# Exploring an antibody interface with 2-iminobutanoate/2-iminopropanoate deaminase

The target is 2-iminobutanoate/2-iminopropanoate deaminase: MRKVFIVERKSIQTTKAPAAIGPYSQAIVAGSFVFVSGQMGLKPDGEMAGSSVEEQAAQALKNLKAILEEAGSSLTNVVKTTVFLADMQDFAVVNATYAQSFPGEPPARSAVQVARLPKDAKVEIEAIAKLEV

The starting antibody Fv, with each chain numbered sequentially: VH: QVQLQQSGAELSKPGASVKMSCKASGYNSTVRFLHWIKQRPGQGLEWIGYILLLNGEIEYNQNFKDKATLTADKSSSTAYMELSSLTSEDSAVYYCARKRNGKLYWGQGTTLTVSS VL: DIQLTQSPSSLAVSAGDNVTMSCKSSQSLLNSNNGKNNLAWYQQKPGQSPKLLIYWASTRDSGVPDRFTGSGSGTDFTLTISRVQVEDLAIYYCHQYLSPWTFGGGTKLEIK

This is the structural model for those sequences.
């Protein structure tokens, strides 16, 4: 016997990552998955972590980690990322920083250059993860 | 402070059923799995299964799939375990537990006594 | 299922002694994605629920005295209690949470 399927969803909010400043959530939990909004190199106080792409990538990954942990997940449970770059020439530097967050089996990934990122950020990273059992 | 509050002790007869509860408190409790564990007097710990409060996702230890039924009430942040067809082997303390970032949190336990 | 074997099943020591107990896993508990071993140690005193001592094989829970030390990796893990005190009388369990949870059979520690 099958009950009517209801897709429950829950928005996630933490002060350990930049607050949502528009019509989005830091993350949404639906089913057994966490969908994390794209994270730029902004610190929780709203200031950019630095001018270099390395500093911005490190901060973006730190923000992802904080949001995932609030959501009942972790970087370990990430299954997909998308990396948005302002300049594809930054890929090697971003990749080196990124690798530190995924030391084991890395998630599936897309990496693309875009025309422009919000706040003239150099990198933005979004993630999809599973809930941690 | 106690983060998992379990229901009180139960006294039952063989062949009956019993339902016990585990209320989870704290932020975002519905996105964390609640595990159930059995401990018979003077014996070790056995994992029964888990449930996710948000959507009712369940996994059972194979040894308990015909004994235990896990359910959840998301609105009250409460998980339930029903034990059926009780025998003296079901007399035990039953714990709920959850994990957050590698750290484990346990309820105080519910003692079930099955006696004729 | 991942099986955990604890040894010895019991031991008795004098207050002030150091003790070591073992937990062996049938499979590696190392999560390759984060480099952490999914192994916890618990202390259970009579009539009480299990108290977490160590998680991630070697991280002490807050408030746990530093005389409790977890070590090991992969399949072989050790709990060491230095300068054992009378209040350490308990059964100690290991617990793996890499896959469906399983527990060791326990090591009973008695103080002479």
């Amino acid at each position: 016997m099958r009950k009517v399927f209801i897709v429950e969803r829950k928005s996630i909010q933490t002060t350990k990552a930049p607050a949502a400043i528009g019509p989005y959530s830091q993350a949404i939990v639906a089913g057994s998955f966490v969908f994390v909004s794209g994270q730029m190199g902004l610190k929780p106080d709203g200031e950019m972590a630095g001018s270099s792409v390395e500093e911005q990538a490190a901060q973006a990954l730190k923000n992802l980690k904080a949001i995932l942990e609030e959501a009942g997940s972790s970087l370990t449970n990430v299954v997909k990322t998308t990396v948005f770059l302002a300049d594809m020439q930054d890929f090697a530097v971003v990749n080196a920083t990124y690798a530190q967050s995924f030391p084991g089996e890395p998630p599936a990934r897309s990496a693309v250059q875009v025309a422009r990122l919000p706040k003239d950020a150099k990198v933005e990273i979004e993630a999809i993860a599973k809930l941690e059992v | 402070q106690v983060q998992l509050q379990q229901s009180g002790a139960e006294l039952s007869k063989p062949g009956a059923s019993v339902k016990m509860s585990c209320k989870a408190s704290g932020y975002n409790s519905t996105v964390r799995f609640l595990h159930w564990i059995k401990q018979r007097p003077g014996q070790g710990l056995e994992w029964i299964g888990y449930i996710l409060l948000l959507n009712g996702e369940i996994e059972y230890n194979q040894n308990f799939k015909d004994k235990a039924t896990l359910t959840a009430d998301k609105s009250s942040s409460t998980a339930y375990m029903e034990l059926s067809s009780l025998t003296s082997e079901d007399s035990a303390v039953y714990y709920c537990a959850r994990k957050r970032n590698g750290k484990l949190y346990w309820g105080q336990g519910t003692t079930l006594t099955v006696s004729s | 299922d991942i099986q955990l074997t604890q040894s010895p099943s019991s031991l008795a020591v004098s207050a002030g002694d150091n003790v070591t107990m073992s937990c062996k896993s049938s499979q590696s508990l190392l999560n390759s994605n984060n480099g952490k071993n999914n192994l916890a140690w618990y202390q259970q005193k009579p009539g009480q629920s299990p108290k977490l001592l160590i998680y991630w094989a070697s991280t002490r829970d807050s408030g746990v005295p530093d005389r409790f030390t977890g070590s090991g990796s992969g399949t072989d893990f050790t709990l060491t209690i230095s300068r054992v005190q009378v209040e350490d009388l308990a059964i100690y369990y290991c617990h793996q949470y890499l896959s469906p949870w399983t527990f060791g059979g326990g090591t009973k520690l008695e103080i002479k």

All structures and binding effects here are computed predictions, not experimental measurements.

## VL N33H

What happens when histidine replaces VL Asn33, which touches the target's Thr76 and hydrogen-bonds to its Glu105 backbone? (Residues without VH or VL are the target's.) Computed binding hardly moves, so the starting design remains the baseline. Histidine keeps that bond and gains contacts with Gly104 and Glu105 but leaves Thr76, apparently an even trade.

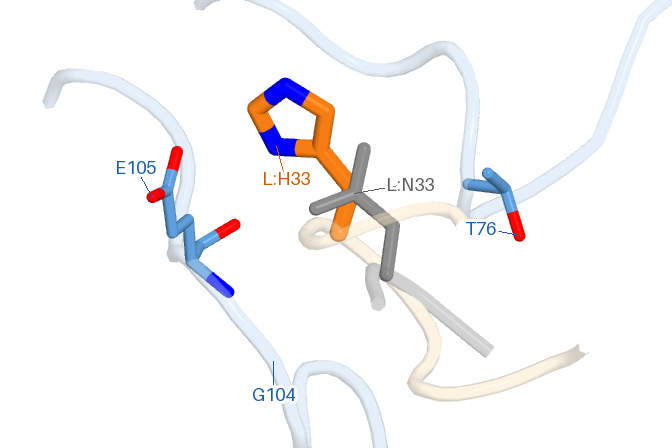
VL N33H near Thr76, Gly104 and Glu105, with the old side chain gray, the new one orange and target residues blue. Here and below, any dashes link polar atoms that lie close in one sampled model; the text follows the consensus of the predictions, so the two can differ.

## VH N101R

VH Asn101 only grazes Glu69, so what does arginine do here? The mutant ranks about level with the baseline and is set aside. Arginine ends up near Lys16, a like charge, and forms no salt bridge.

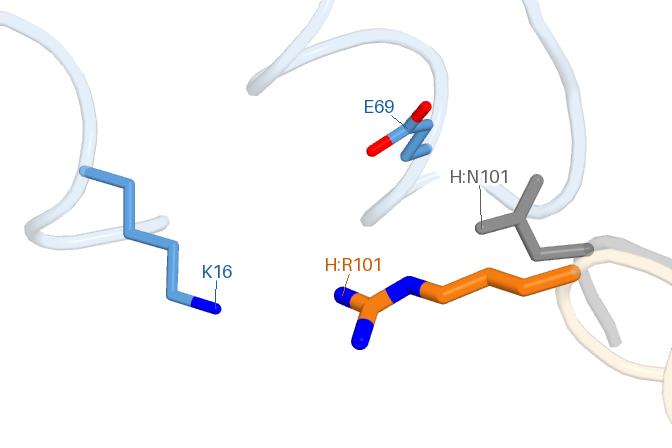
VH N101R with Lys16 and Glu69.

## VH F33P and VL W101F

VH Phe33 lies against Leu131, Glu132 and Val133, while VL Trp101 has no lasting target contact. How do proline and phenylalanine fare in their places? The calculation strongly disfavors the pair, and no reliable bound structure emerges. Losing the contacting ring is a plausible cause, though the VL replacement may contribute.

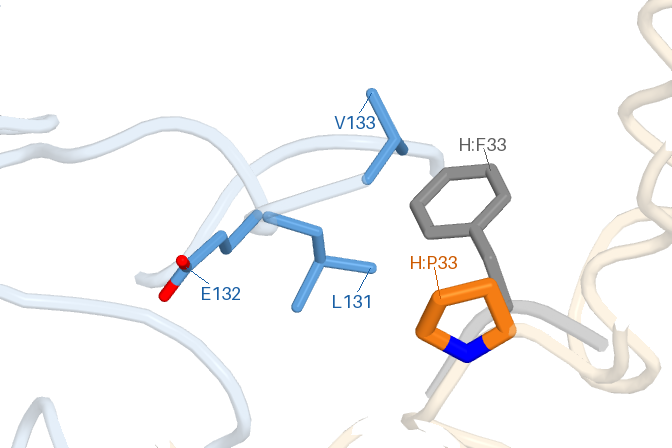
VH F33P with Leu131, Glu132 and Val133.

## VH V31T and VH N101Q

What if VH Val31, touching Val29 and Ala71, gains a hydroxyl as threonine, while VH Asn101, at the edge of Glu69, lengthens to glutamine? Computed binding goes up, making this the new baseline. Threonine contacts Lys10, Val29 and Leu131 and hydrogen-bonds to the Ala71 backbone, and glutamine reaches Glu69 more fully. Either could account for the gain.

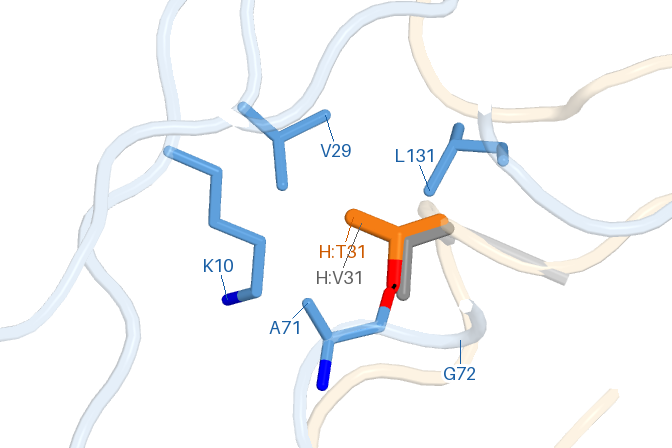
VH V31T with Lys10, Val29, Ala71 and Leu131.

## VH L52V and VH L54M

VH Leu52 rests on Leu131, and VH Leu54 on Glu8 and Val29. Can valine and methionine stand in? The result is a large predicted loss, with no dependable docking arrangement. Both are still hydrophobic, so shape may be the issue, but their effects cannot be separated.

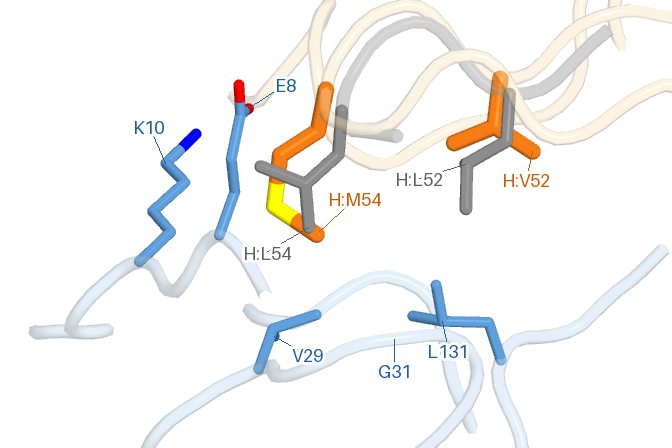
VH L52V and L54M with Glu8, Val29 and Leu131.

## VH Y50A and VL N33E

What follows from trimming VH Tyr50, which touches Val133, and making VL Asn33 acidic where it bonds to the Gly104 and Glu105 backbone? The modelled interface deteriorates sharply. Alanine scarcely reaches Val133, glutamate shifts to Leu75 and Thr76, and VH Phe33 loses Leu131. Lost aromatic packing and repulsion from Glu105 are both possible reasons.

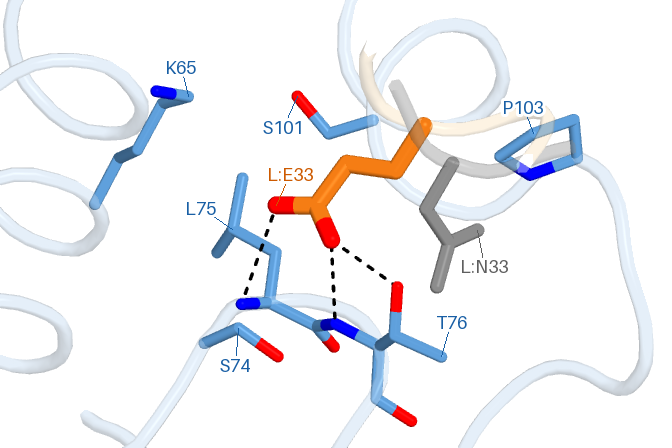
VL N33E near Leu75 and Thr76, with the old binder overlaid on the new pose.

## VL S32K

Does lysine make a difference at VL Ser32, which just brushes Gly104? Predicted binding is essentially unchanged, and serine stays. Lysine only skims Gly104 and Glu105, probably too loosely for its charge to count.

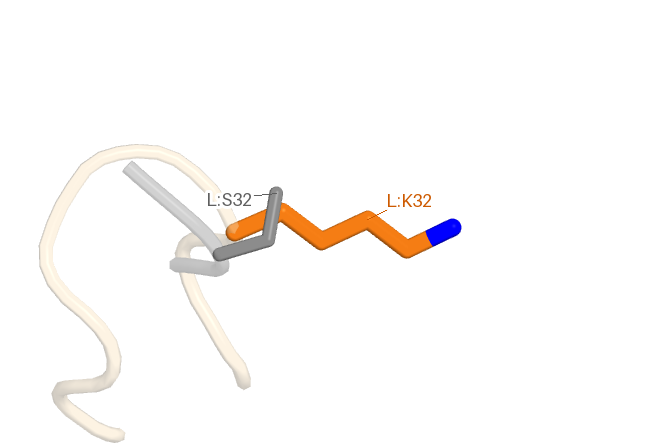
VL S32K, with no target residue close enough to draw.

## VH F33M

Can methionine cover Leu131, Glu132 and Val133 as VH Phe33 does? Computed binding goes down. Only the Val133 contact survives, suggesting that a flexible chain cannot match the ring's broad face.

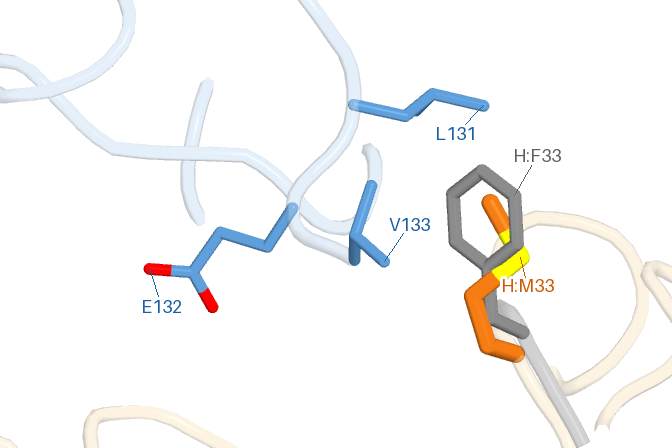
VH F33M with Leu131, Glu132 and Val133.

## VH F33L and VH L52F

VH Phe33 and VH Leu52 both touch Leu131, so can they swap side chains? The mutant ranks far lower and cannot be placed on the target with confidence. The composition is unchanged, so the ring's location probably matters.

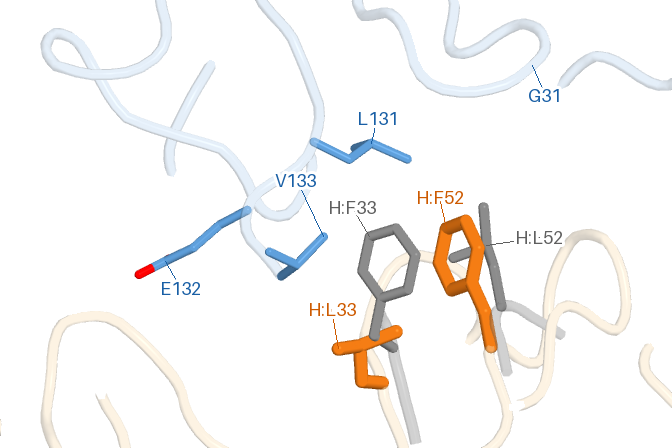
VH F33L and L52F with Leu131, Glu132 and Val133.

## VH R32K and VH L54M

VH Arg32 hydrogen-bonds to the backbone of Glu69, Glu70 and Ala71 and touches Gly72, while VH Leu54 meets Glu8 and Val29. What do lysine and methionine offer? The pair is disfavored by the calculation. Methionine preserves leucine's contacts, but lysine keeps only Gly72 and the Glu70 bond, making it the likelier cause.

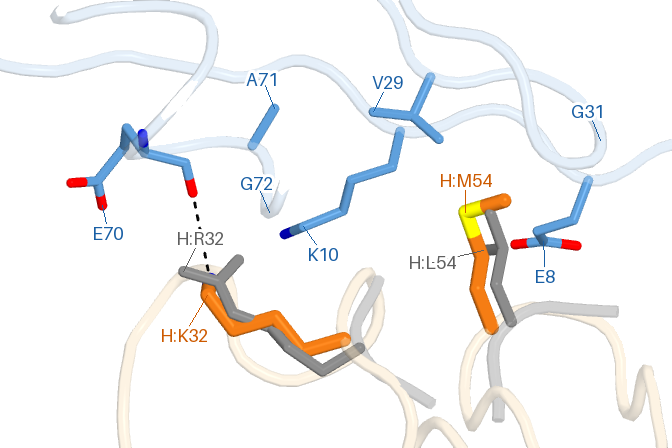
VH R32K and L54M with Glu8, Val29, Glu70, Ala71 and Gly72.

## VH N28R and VH L54I

How does arginine at VH Asn28, a hydrogen-bond partner of Glu70, combine with isoleucine at VH Leu54, beside Glu8 and Val29? Together they bring a predicted loss. Arginine forms a salt bridge with Glu70 but gives up the backbone bond, and isoleucine leaves its neighbors for Lys10. The new ion pair apparently cannot cover those costs.

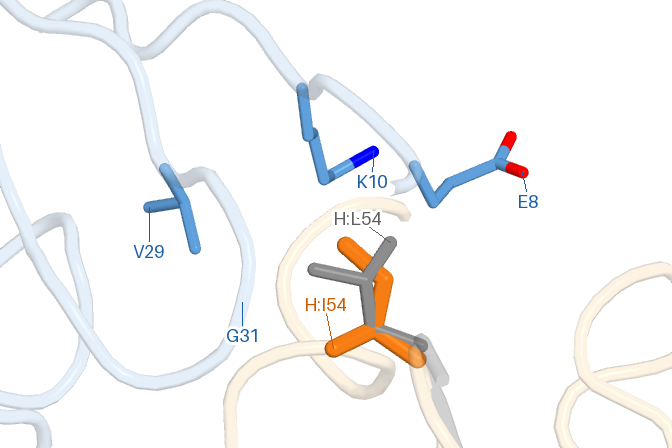
VH L54I with Glu8, Lys10 and Val29.

## VH R32K

What does lysine alone do at VH Arg32, which bonds to the backbone from Glu69 to Ala71? This mutant ranks lower. The Glu69 and Ala71 bonds disappear again. Charge is conserved, so the likely difference is arginine's guanidinium group, which can span neighboring carbonyls at a helix end.

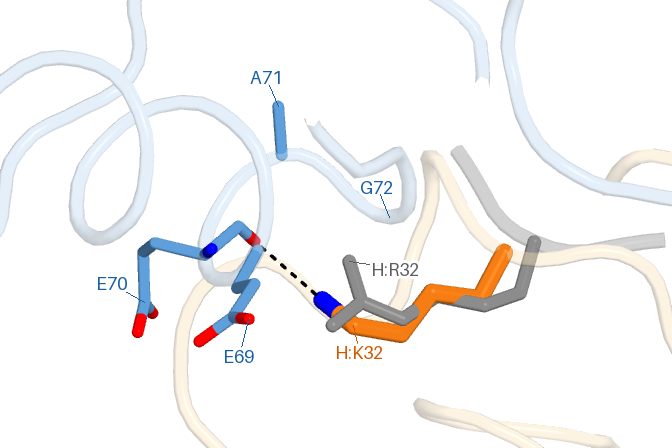
VH R32K with Glu69, Glu70, Ala71 and Gly72.

## VH S29A and VL N33K

VH Ser29 makes no steady target contact, and VL Asn33 bonds to the Gly104 and Glu105 backbone. How do alanine and lysine compare? The modelled interface improves, and both join the baseline. Lysine keeps the Gly104 bond and touches Thr76, while VL Ser32 now bonds to Glu105's backbone and side chain. Alanine still makes no lasting contact, and VH Asn28 loses its Glu70 bonds. A better-seated VL loop may explain the gain, though neither replacement is tested alone.

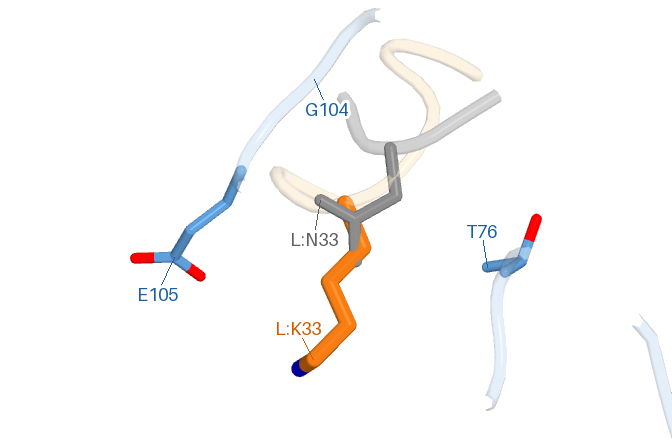
VL N33K with Thr76, Gly104 and Glu105.

## VH T31I

VH Thr31 nestles among Lys10, Val29 and Leu131 and bonds to the Ala71 backbone. Does isoleucine suit this spot? Computed binding falls. Isoleucine touches Lys10, Val29 and Ala71 but loses Leu131 and the hydrogen bond, and VH Arg32 slips from Glu69 and Gly72. Threonine's small size and hydroxyl both seem useful.

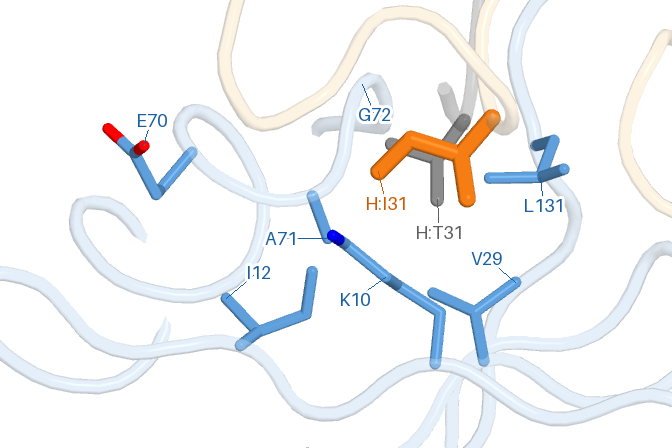
VH T31I with Lys10, Val29, Ala71 and Leu131.

## VH T31F and VH N55L

What about phenylalanine at VH Thr31, between Val29 and Ala71, with leucine at VH Asn55, beside Glu8? The predicted loss is severe, leaving no trustworthy model of the complex. The ring may crowd threonine's niche, and leucine is a poor chemical partner for an acid.

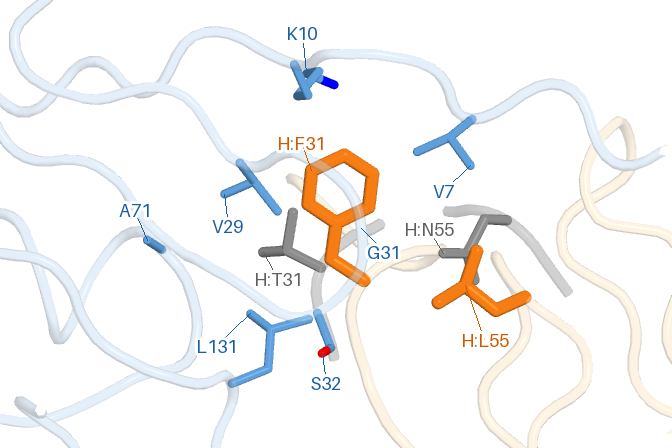
VH T31F and N55L with Lys10, Val29, Ala71 and Leu131.

## VH L52M and VL S32Y

VH Leu52 touches Leu131, and VL Ser32 hydrogen-bonds to Glu105. Can methionine and tyrosine take over? The mutant ranks far below the baseline. Methionine retains Leu131, but tyrosine merely leans on Glu105, while VL Lys33 and VL Asn34 lose their bonds to Gly104 and Thr76. A displaced VL loop is a likely contributor.

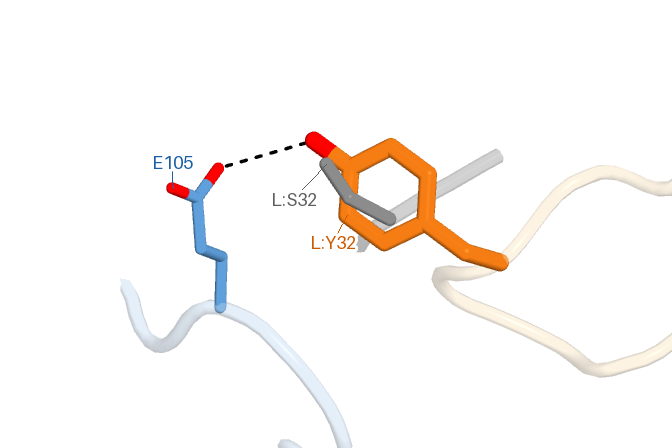
VL S32Y with Glu105.

## VL G35L

VL Gly35 has neither a side chain nor a steady target contact, so what does leucine bring? The calculation favors it, and it is carried forward. Leucine settles against Pro103 and Gly104, probably covering unused surface while the neighboring hydrogen bonds stay in place.

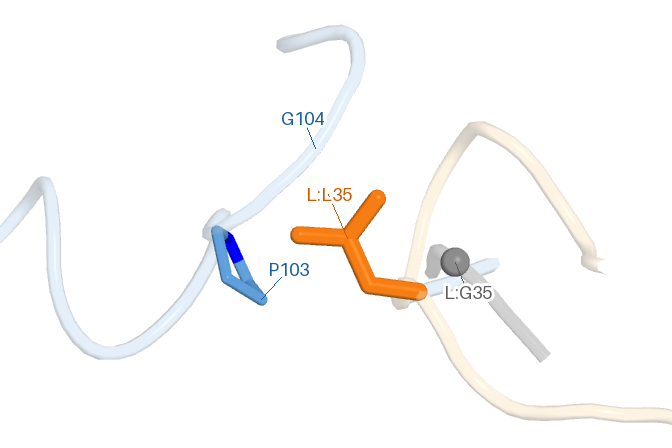
VL G35L with Pro103 and Gly104.

## What the predictions favor

The best design combines VH S29A, V31T and N101Q with VL N33K and G35L. It ranks far above the start, and its predicted interface is confident.

Its sequence is: VH: QVQLQQSGAELSKPGASVKMSCKASGYNATTRFLHWIKQRPGQGLEWIGYILLLNGEIEYNQNFKDKATLTADKSSSTAYMELSSLTSEDSAVYYCARKRQGKLYWGQGTTLTVSS VL: DIQLTQSPSSLAVSAGDNVTMSCKSSQSLLNSKNLKNNLAWYQQKPGQSPKLLIYWASTRDSGVPDRFTGSGSGTDFTLTISRVQVEDLAIYYCHQYLSPWTFGGGTKLEIK

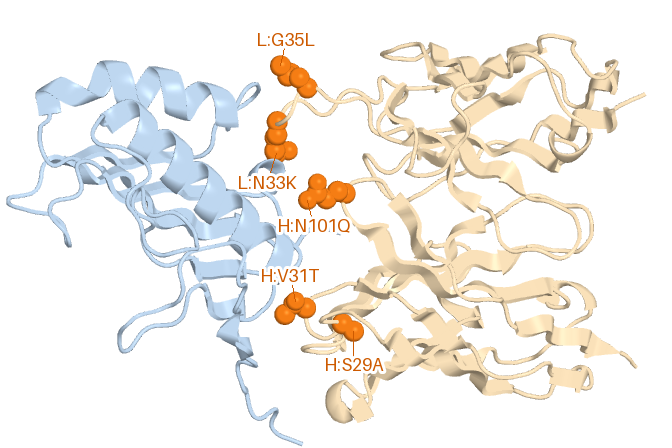
The final complex, with the target pale blue, the binder pale orange and side chains that differ from the start as orange spheres.

In VH, the predictions favor small, polar Thr31 beside Val29 and Ala71, with Arg32 bonding to the backbone around Glu70. The target's Leu131–Val133 stretch appears to want aromatic and hydrophobic cover from VH Phe33, Tyr50 and Leu52. Around this core, VH Lys74 and Lys99 form salt bridges with Glu8 and Glu132, VH Leu54 and Asn55 touch Glu8, and VH Gln101 bonds to Glu69.

In VL, the favored loop offers hydrogen bonds from Ser32, Lys33 and Asn34 to Glu105, Gly104 and Thr76 respectively, plus hydrophobic Leu35 against Pro103.

The calculations argue against extra bulk at VH 31, lysine at VH 32 and removing the ring at VH 33. On the weaker evidence of paired replacements, they also discourage altering VH Tyr50, Leu52 or Leu54, or placing an aromatic at VL 32 or an acid at VL 33.